Side-chain edits in a minibinder for a putative XRE family regulator

The target is a putative XRE family transcriptional regulator from Lactococcus.

Target sequence: MTNETLPLKKHRLLHDLTQKQVAEKIGVSKEAVSNWERGLTFPTPPNIDKLCELYDTNYTLINFYPNIPFNGISKHLTT

Starting binder sequence: HHKLTAAEFAEILNLIGQKIPALPGAKKLMRLLMKLHAQVYVYTMKDPSAKNRRKAYKTAKKLLKAVKKNTDDKELINWVKMIVDSLN

Backbone model:
């Protein structure tokens, strides 16, 4: 089990992509990508699938909450 | 009766998502989990209304039923039950 997730922005930057490039590849507006990365909106399941394919990652390795840490809670809930 | 914070919801949803790929019907289960996560996100981060709570509750119950059909993993079932109970 891994607790290492990255925000959407970090996944994008690791692939050297702009928000506009991601938007074009997925078929959404640049504003939609920006809003997801800022935590203002949550992507739909089909768009999550496209993001995972584009970033060569999976759903559980994405942190959708850039301002909320997850660590510590999962240890309590799993032990 | 257990109230979960936004961070606790996110962590439990992540734990559930880590177990689903090994199950029969994983694609359908993952889509249902993602739908639940979106509804929980709205409820916990944007608008904590009873209407949004009920939407998430309905999806959580569907997920619980679907998970029980595909596994006897009690830990996974209990994680989904924690979400259902918190939204009830």
């Amino acid at each position: 089990m891994t607790n290492e997730t990255l925000p959407l922005k970090k996944h994008r930057l690791l692939h050297d992509l702009t928000q506009k490039q991601v938007a074009e590849k997925i078929g959404v507006s640049k504003e939609a990508v920006s809003n997801w990365e800022r935590g203002l909106t949550f992507p739909t399941p089909p768009n999550i699938d496209k993001l995972c394919e584009l970033y060569d990652t999976n759903y559980t390795l994405i942190n959708f909450y850039p301002n909320i840490p997850f660590n510590g809670i999962s240890k309590h809930l799993t032990t | 009766h257990h109230k979960l914070t936004a961070a606790e919801f996110a962590e439990i949803l992540n734990l559930i998502g880590q177990k689903i790929p090994a199950l029969p019907g994983a694609k359908k289960l993952m889509r249902l989990l993602m739908k639940l996560h979106a509804q929980v996100y709205v409820y916990t981060m944007k608008d904590p209304s009873a209407k949004n709570r009920r939407k998430a509750y309905k999806t959580a119950k569907k997920l619980l039923k679907a998970v029980k059909k595909n596994t006897d993993d009690k830990e996974l079932i209990n994680w989904v039950k924690m979400i259902v109970d918190s939204l009830n």

All structures and binding changes described here are computed predictions, not measurements.

The first candidate puts glycine in place of the binder's Ala10 and leucine in place of its Ala38. Ala10, in helix 1, rests against the target's Tyr65 and Phe70, while Ala38, in helix 2, meets the target's Phe42. Under these edits, interaction is predicted to be strongly disfavored relative to the starting design, which remains the baseline. No reliable bound arrangement emerges. Glycine may loosen the helix, or leucine may fit poorly beside Phe42.

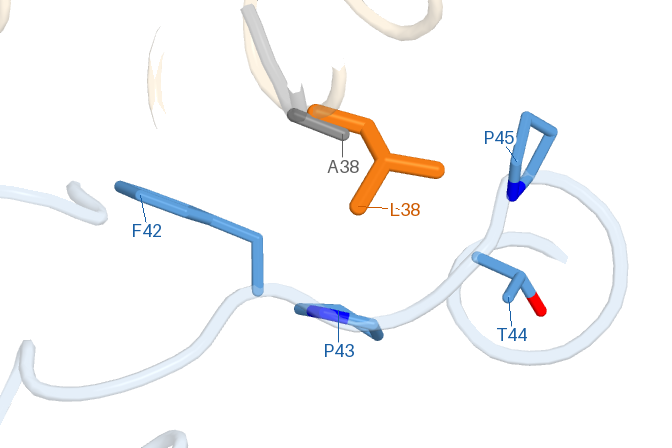
Leucine in place of Ala38 near target Phe42 and Pro45, with the old side chain gray, the new one orange and target residues blue. Here and below, any dashes link polar atoms that lie close in one sampled model; the description keeps to bonds found in a majority of the models.

The next candidate has glycine in place of Gln18, which touches the target's Met1 and Thr60, and phenylalanine in place of Met34, which lies against the target's Pro45, Ile48 and Tyr59. Its predicted binding trails the baseline by far. Its placement is uncertain, but a rigid ring may not fit where flexible methionine does, and glycine gives up a side chain.

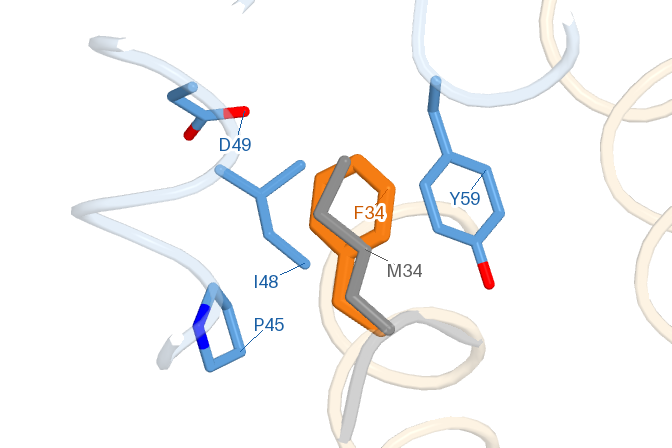
Phenylalanine in place of Met34, overlaid on the baseline complex, with target Pro45, Ile48 and Tyr59.

Glycine in place of Ala7 comes with arginine in place of His37. Ala7 only grazes the target around Phe70, whereas His37 nestles among the target's Phe42, Tyr59 and Tyr65, hydrogen bonding to both tyrosines. These edits strongly disfavor predicted binding, and no dependable complex results. Long, charged arginine is unlikely to reproduce histidine's geometry among these rings, though the glycine may also contribute.

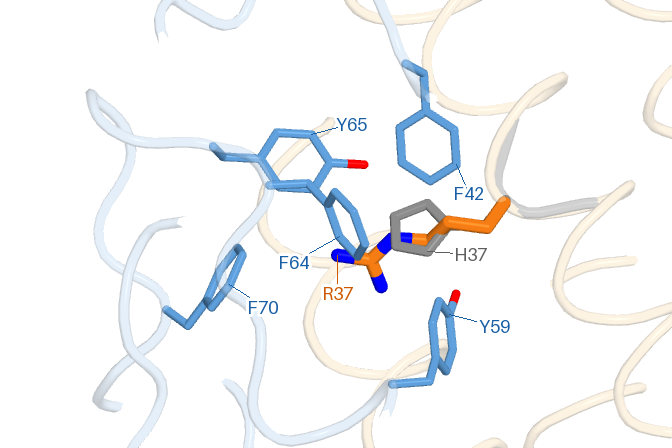
Arginine in place of His37, overlaid on the baseline complex, with target Phe42, Tyr59 and Tyr65.

Another candidate pairs serine in place of Glu11, which leans on the target's Phe70, Ile73 and Ser74, with phenylalanine in place of Met34, beside the target's Tyr59. Where these edits are made, predicted affinity falls steeply, and the binder's position is unresolved. The repeated phenylalanine is a suspect, but serine may also be too short to reach the target.

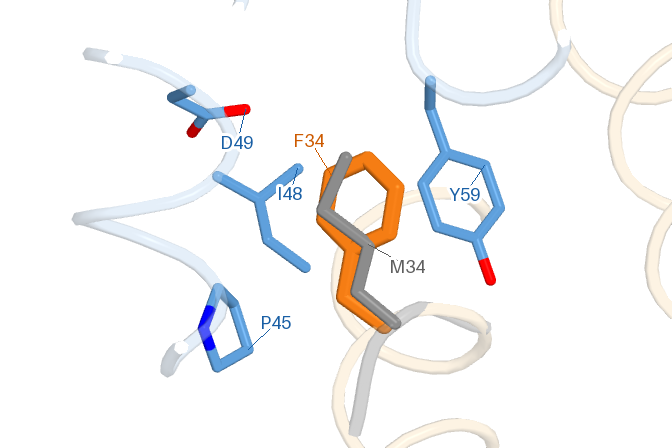
Phenylalanine in place of Met34, overlaid on the baseline complex, with target Pro45, Ile48, Asp49 and Tyr59.

Threonine in place of Met45 alters a helix 2 residue that contacts the target's Tyr65 and Ile68. The binder carrying this edit is predicted to underperform the baseline by a wide margin, with no clear docking position. The edit stands alone, so the loss belongs to it. A short, polar, branched side chain probably cannot supply methionine's nonpolar reach.

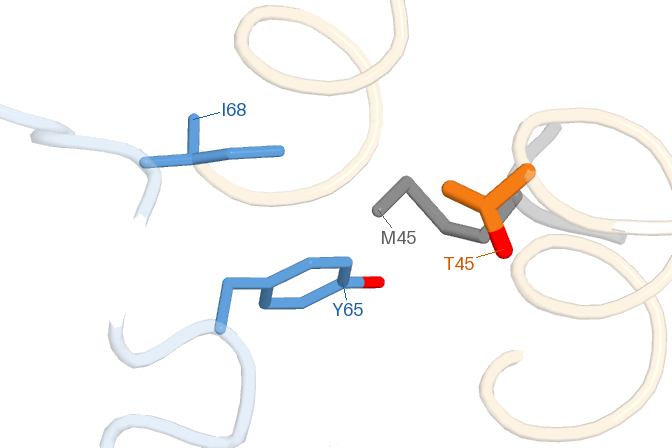
Threonine in place of Met45, overlaid on the baseline complex, with target Tyr65 and Ile68.

Glycine in place of Glu11 removes the side chain lying along the target's Phe70, Ile73 and Ser74. Under this single edit, interaction is expected to be heavily disfavored. The model cannot place the binder with confidence. Lost surface contact and a floppier helix are both plausible causes.

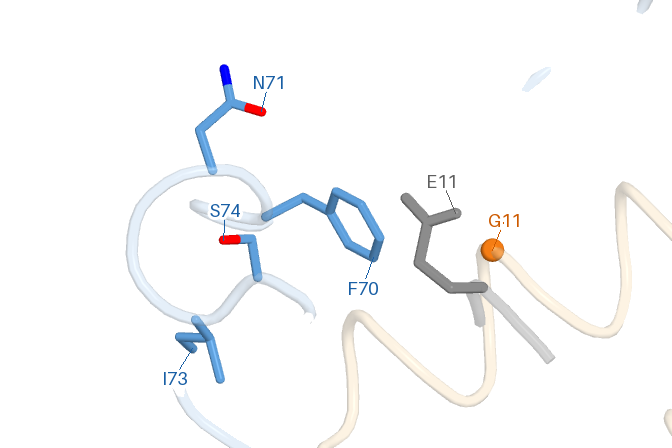
Glycine in place of Glu11, with target Phe70, Ile73 and Ser74.

Next come isoleucine in place of Met30 and isoleucine in place of Met34. Both methionines touch the target's Tyr59, and Met34 also reaches the target's Pro45 and Ile48. Modelled binding falls far behind the baseline, without a trustworthy complex. Isoleucine is nonpolar but branches close to the backbone, so shape may matter at one or both sites.

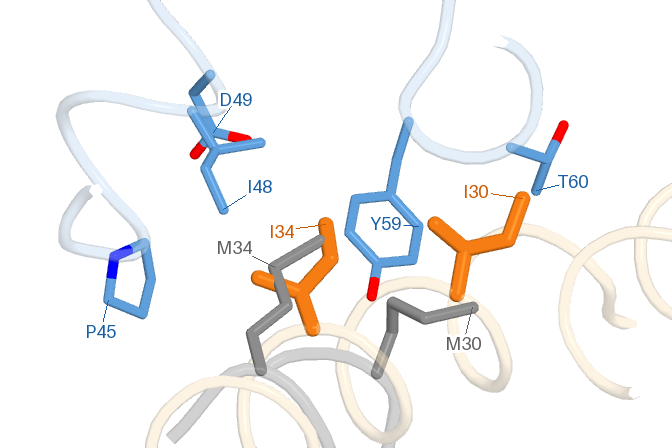
Isoleucine in place of both Met30 and Met34, with target Pro45, Ile48 and Tyr59.

Serine in place of Tyr41 accompanies tyrosine in place of Trp79. Tyr41 hydrogen bonds to the backbone of the target's Gly39 and packs against that residue, Phe42 and Tyr65; Trp79, in helix 4, just brushes the target's Leu77 and Thr78. The edits weigh heavily against predicted binding and leave the docking uncertain. Losing Tyr41's ring and reach seems the likelier cause, although replacing Trp79 could disturb the binder's fold.

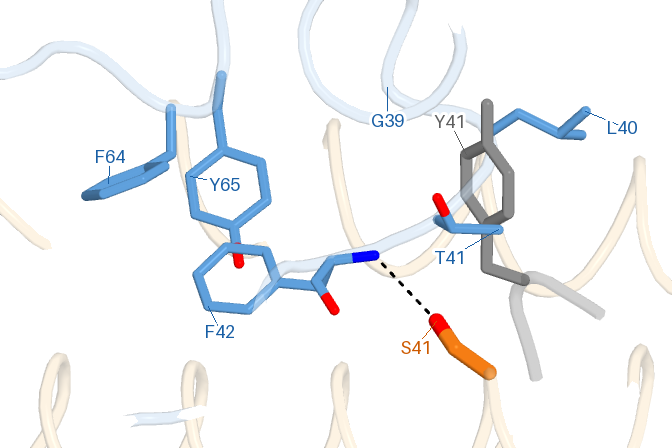
Serine in place of Tyr41, with target Gly39, Phe42 and Tyr65.

A further candidate has aspartate in place of Asn14, which hydrogen bonds to the backbone of the target's Thr60, and lysine in place of Leu15, which touches the target's Met1 and Ser74. With these edits, computed affinity drops sharply, and no convincing complex forms. Aspartate lacks asparagine's hydrogen bond donor, and either new charge could be costly to bury.

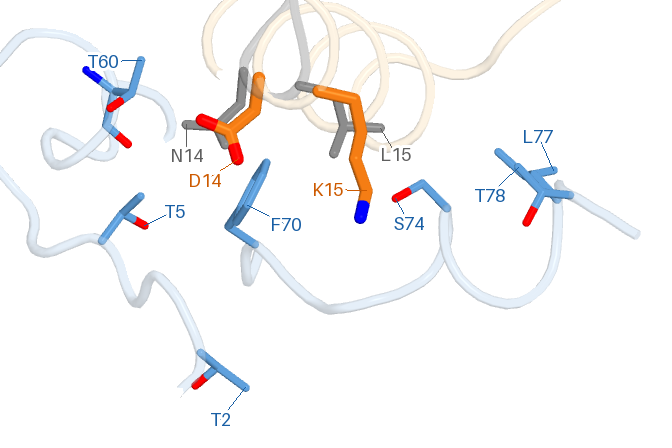
Aspartate in place of Asn14 and lysine in place of Leu15, with target Thr60, Ser74 and Leu77.

Serine in place of Asn14 and asparagine in place of Gln18 shorten neighboring residues that both meet the target's Thr60. This binder is predicted to perform far below the baseline. Its contacts cannot be assigned reliably, but either side chain may now fall short of the target.

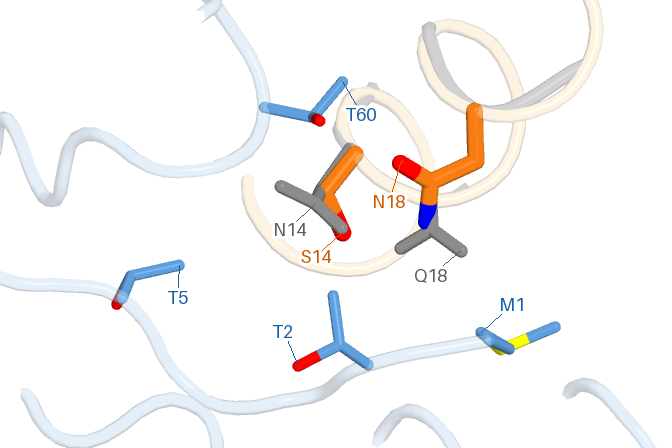
Serine in place of Asn14 and asparagine in place of Gln18, overlaid on the baseline complex, with target Met1 and Thr60.

Methionine in place of Ala38 lengthens the small residue facing the target's Phe42. Under this edit, interaction is predicted to be strongly favored, and the candidate becomes the baseline. Met38 keeps the Phe42 contact and extends to the target's Pro45, while the binder's Glu11 stops packing against the target's Phe70 and Ile73. An unbranched, flexible chain probably fills spare nonpolar space here. Branched leucine may suit it less, although it was only tried alongside another edit.

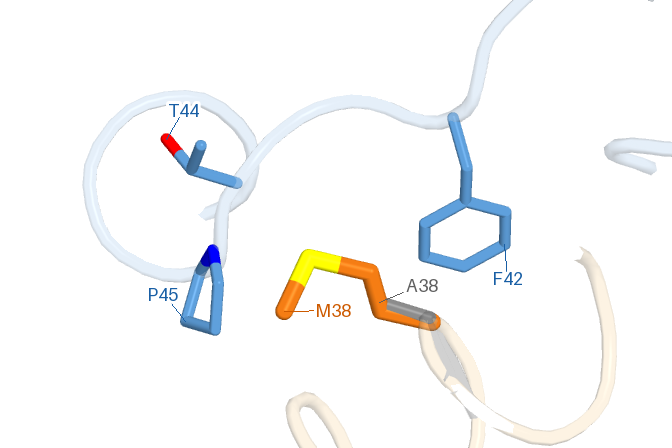
Methionine in place of Ala38, with target Phe42, Thr44 and Pro45.

On this baseline, leucine in place of Glu8, which skims the target's Ile73 and Leu77, joins serine in place of Asn14, the partner of the target's Thr60 backbone. Predicted binding lags far behind the baseline, and the binder has no settled position. Serine at position 14 again accompanies a loss, suggesting that asparagine's hydrogen bond matters, though the edit is not isolated.

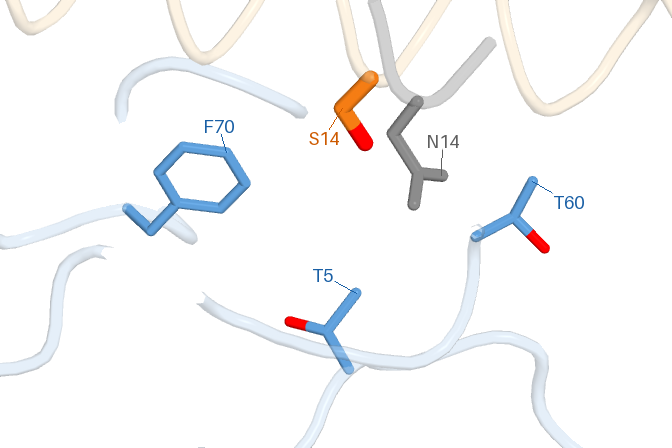
Serine in place of Asn14, with target Thr5, Thr60 and Phe70.

Valine in place of Ala10 and leucine in place of Met45 change residues that both contact the target's Tyr65; Met45 also meets the target's Ile68. These edits markedly disfavor modelled binding and yield no reliable arrangement. Valine may crowd the tyrosine, while leucine, like threonine, may lack methionine's reach.

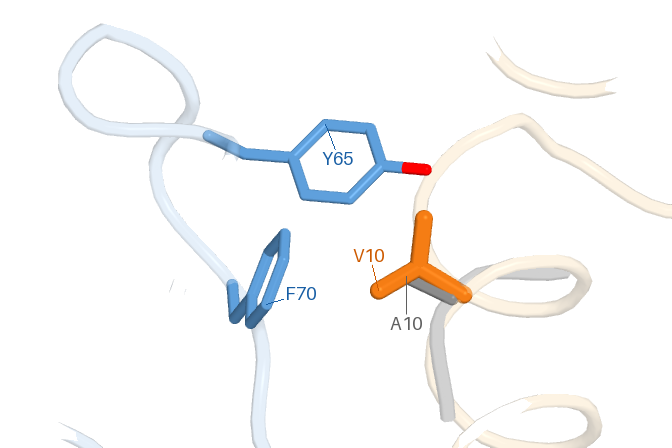
Valine in place of Ala10, overlaid on the baseline complex, with target Tyr65 and Phe70.

Phenylalanine in place of Ala7, now against the target's Phe70, is combined with phenylalanine in place of Met34, beside the target's Pro45, Ile48 and Tyr59. Where both rings are introduced, expected affinity plunges and the docking becomes doubtful. Phe34 has now fared badly with three different partners, which points to a poor fit without clearing Phe7.

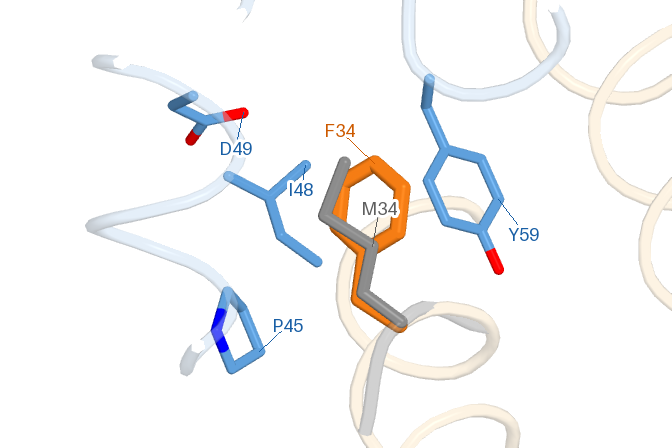
Phenylalanine in place of Met34, overlaid on the baseline complex, with target Pro45, Ile48 and Tyr59.

Leucine in place of Gln18, which rests on the target's Thr60, comes with leucine in place of Lys46, which hydrogen bonds to the backbone of the target's Leu40. This binder is predicted to outperform the baseline, and both edits are carried forward. Leu18 touches the target's Asn3 as well as Thr60, Leu46 trades the hydrogen bond for packing against Leu40, and the binder's Met38 gains contact with the target's Thr44. Added nonpolar contact probably helps, though neither leucine can be credited alone.

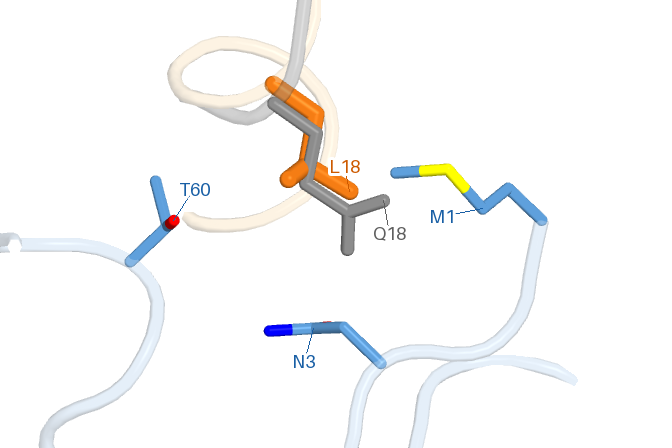
Leucine in place of Gln18, with target Met1, Asn3 and Thr60.

Histidine in place of Glu8, now lightly touching the target's His76, is paired with glycine in place of Ala10, against the target's Tyr65 and Phe70. Under these edits, interaction is predicted to be disfavored, and the baseline stands. His8 finds no lasting contact, and Gly10 only grazes Tyr65. Losing alanine's methyl group plausibly loosens the fit against the rings, though His8 may share responsibility.

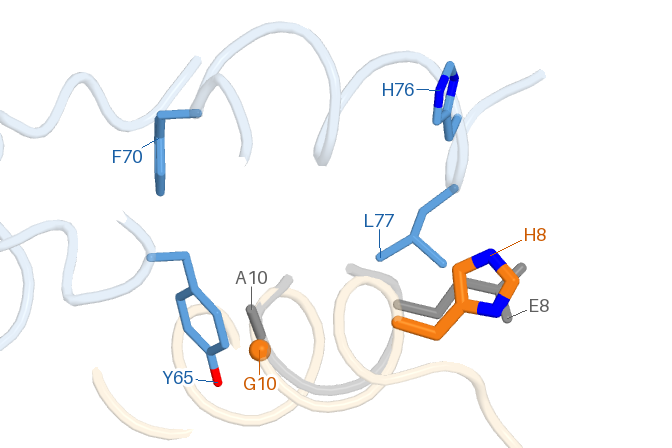
Glycine in place of Ala10 and histidine in place of Glu8, with target Tyr65, Phe70 and His76.

Leucine in place of Ala7, which touches the target's Phe70, accompanies histidine in place of Glu11, which now contacts the target's His76. Predicted binding surpasses that of the baseline, and both edits are kept. Leu7 reaches the target's Ile68 and His76, while the binder's Met45 loses its contact with Ile68. His11 lies against the target's Phe70, Ile73, Ser74 and His76. A ring may cover this stretch better than glutamate, serine or glycine, but the gain belongs to the pair.

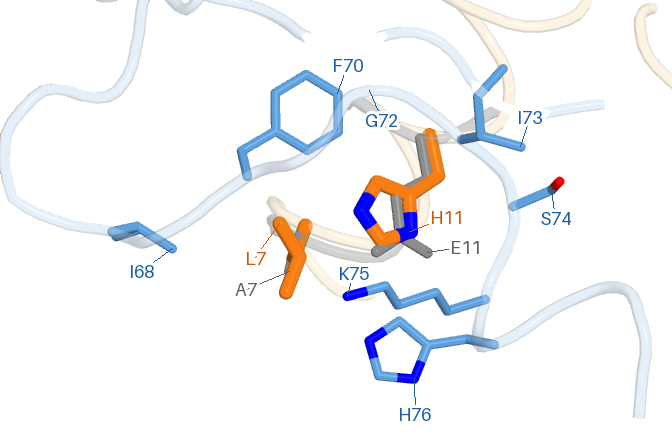
Leucine in place of Ala7 and histidine in place of Glu11, with target Ile68, Phe70, Ile73, Ser74 and His76.

Valine in place of Leu18, beside the target's Asn3 and Thr60, joins glutamine in place of Tyr41, which bonds to the target's Gly39 backbone and packs against its Phe42 and Tyr65. These edits strongly disfavor predicted binding, leaving no credible complex, and are dropped. Glutamine can hydrogen bond but, like serine, offers no aromatic face, and valine may be too short.

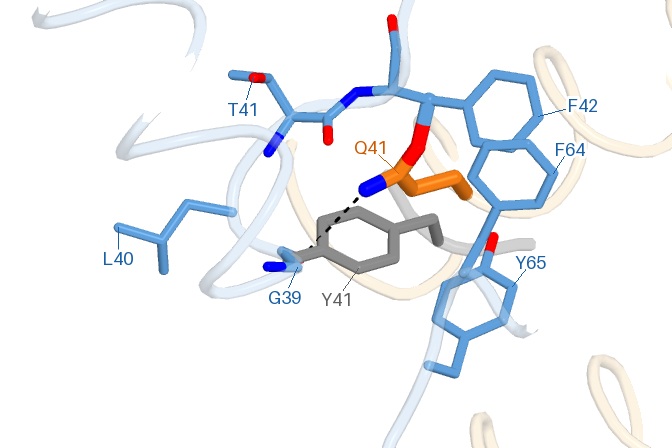
Glutamine in place of Tyr41, with target Gly39, Phe42 and Tyr65.

The best design overall carries Leu7, His11, Leu18, Met38 and Leu46. It is predicted to bind far better than the starting design, with a confidently modelled interface.

Final binder sequence: HHKLTALEFAHILNLIGLKIPALPGAKKLMRLLMKLHMQVYVYTMLDPSAKNRRKAYKTAKKLLKAVKKNTDDKELINWVKMIVDSLN

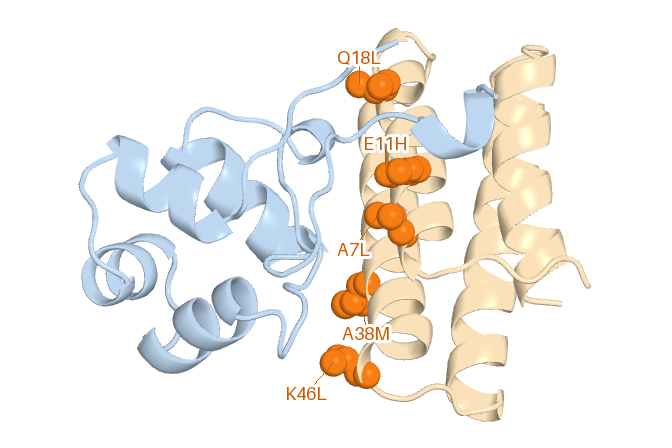
The final complex, with the target pale blue, the binder pale orange and side chains that differ from the start as orange spheres.

The predictions favor a binder whose helix 2 covers the target's Phe42, Pro45, Tyr59 and Tyr65 with flexible nonpolar chains and hydrogen-bonding rings. Methionine at binder positions 38 and 45 has support from single edits. Paired edits suggest keeping Met30, Met34, His37 and Tyr41, with histidine bonding to the target's tyrosines and Tyr41 to its Gly39 backbone. Leucine at 46 suits the target's Leu40, and the binder's Arg31, never edited, forms a salt bridge with the target's Asp49.

Along helix 1, the predictions favor a small alanine at 10, a substantial side chain such as histidine at 11, asparagine at 14 for the target's Thr60 backbone, and leucines at 7, 15 and 18. They argue against glycine in this helix, new charges at 14, 15 or 37, shorter side chains at 14, 18, 41 or 45, and rigid or branched replacements for the methionines, although most of these warnings rest on edits made in pairs.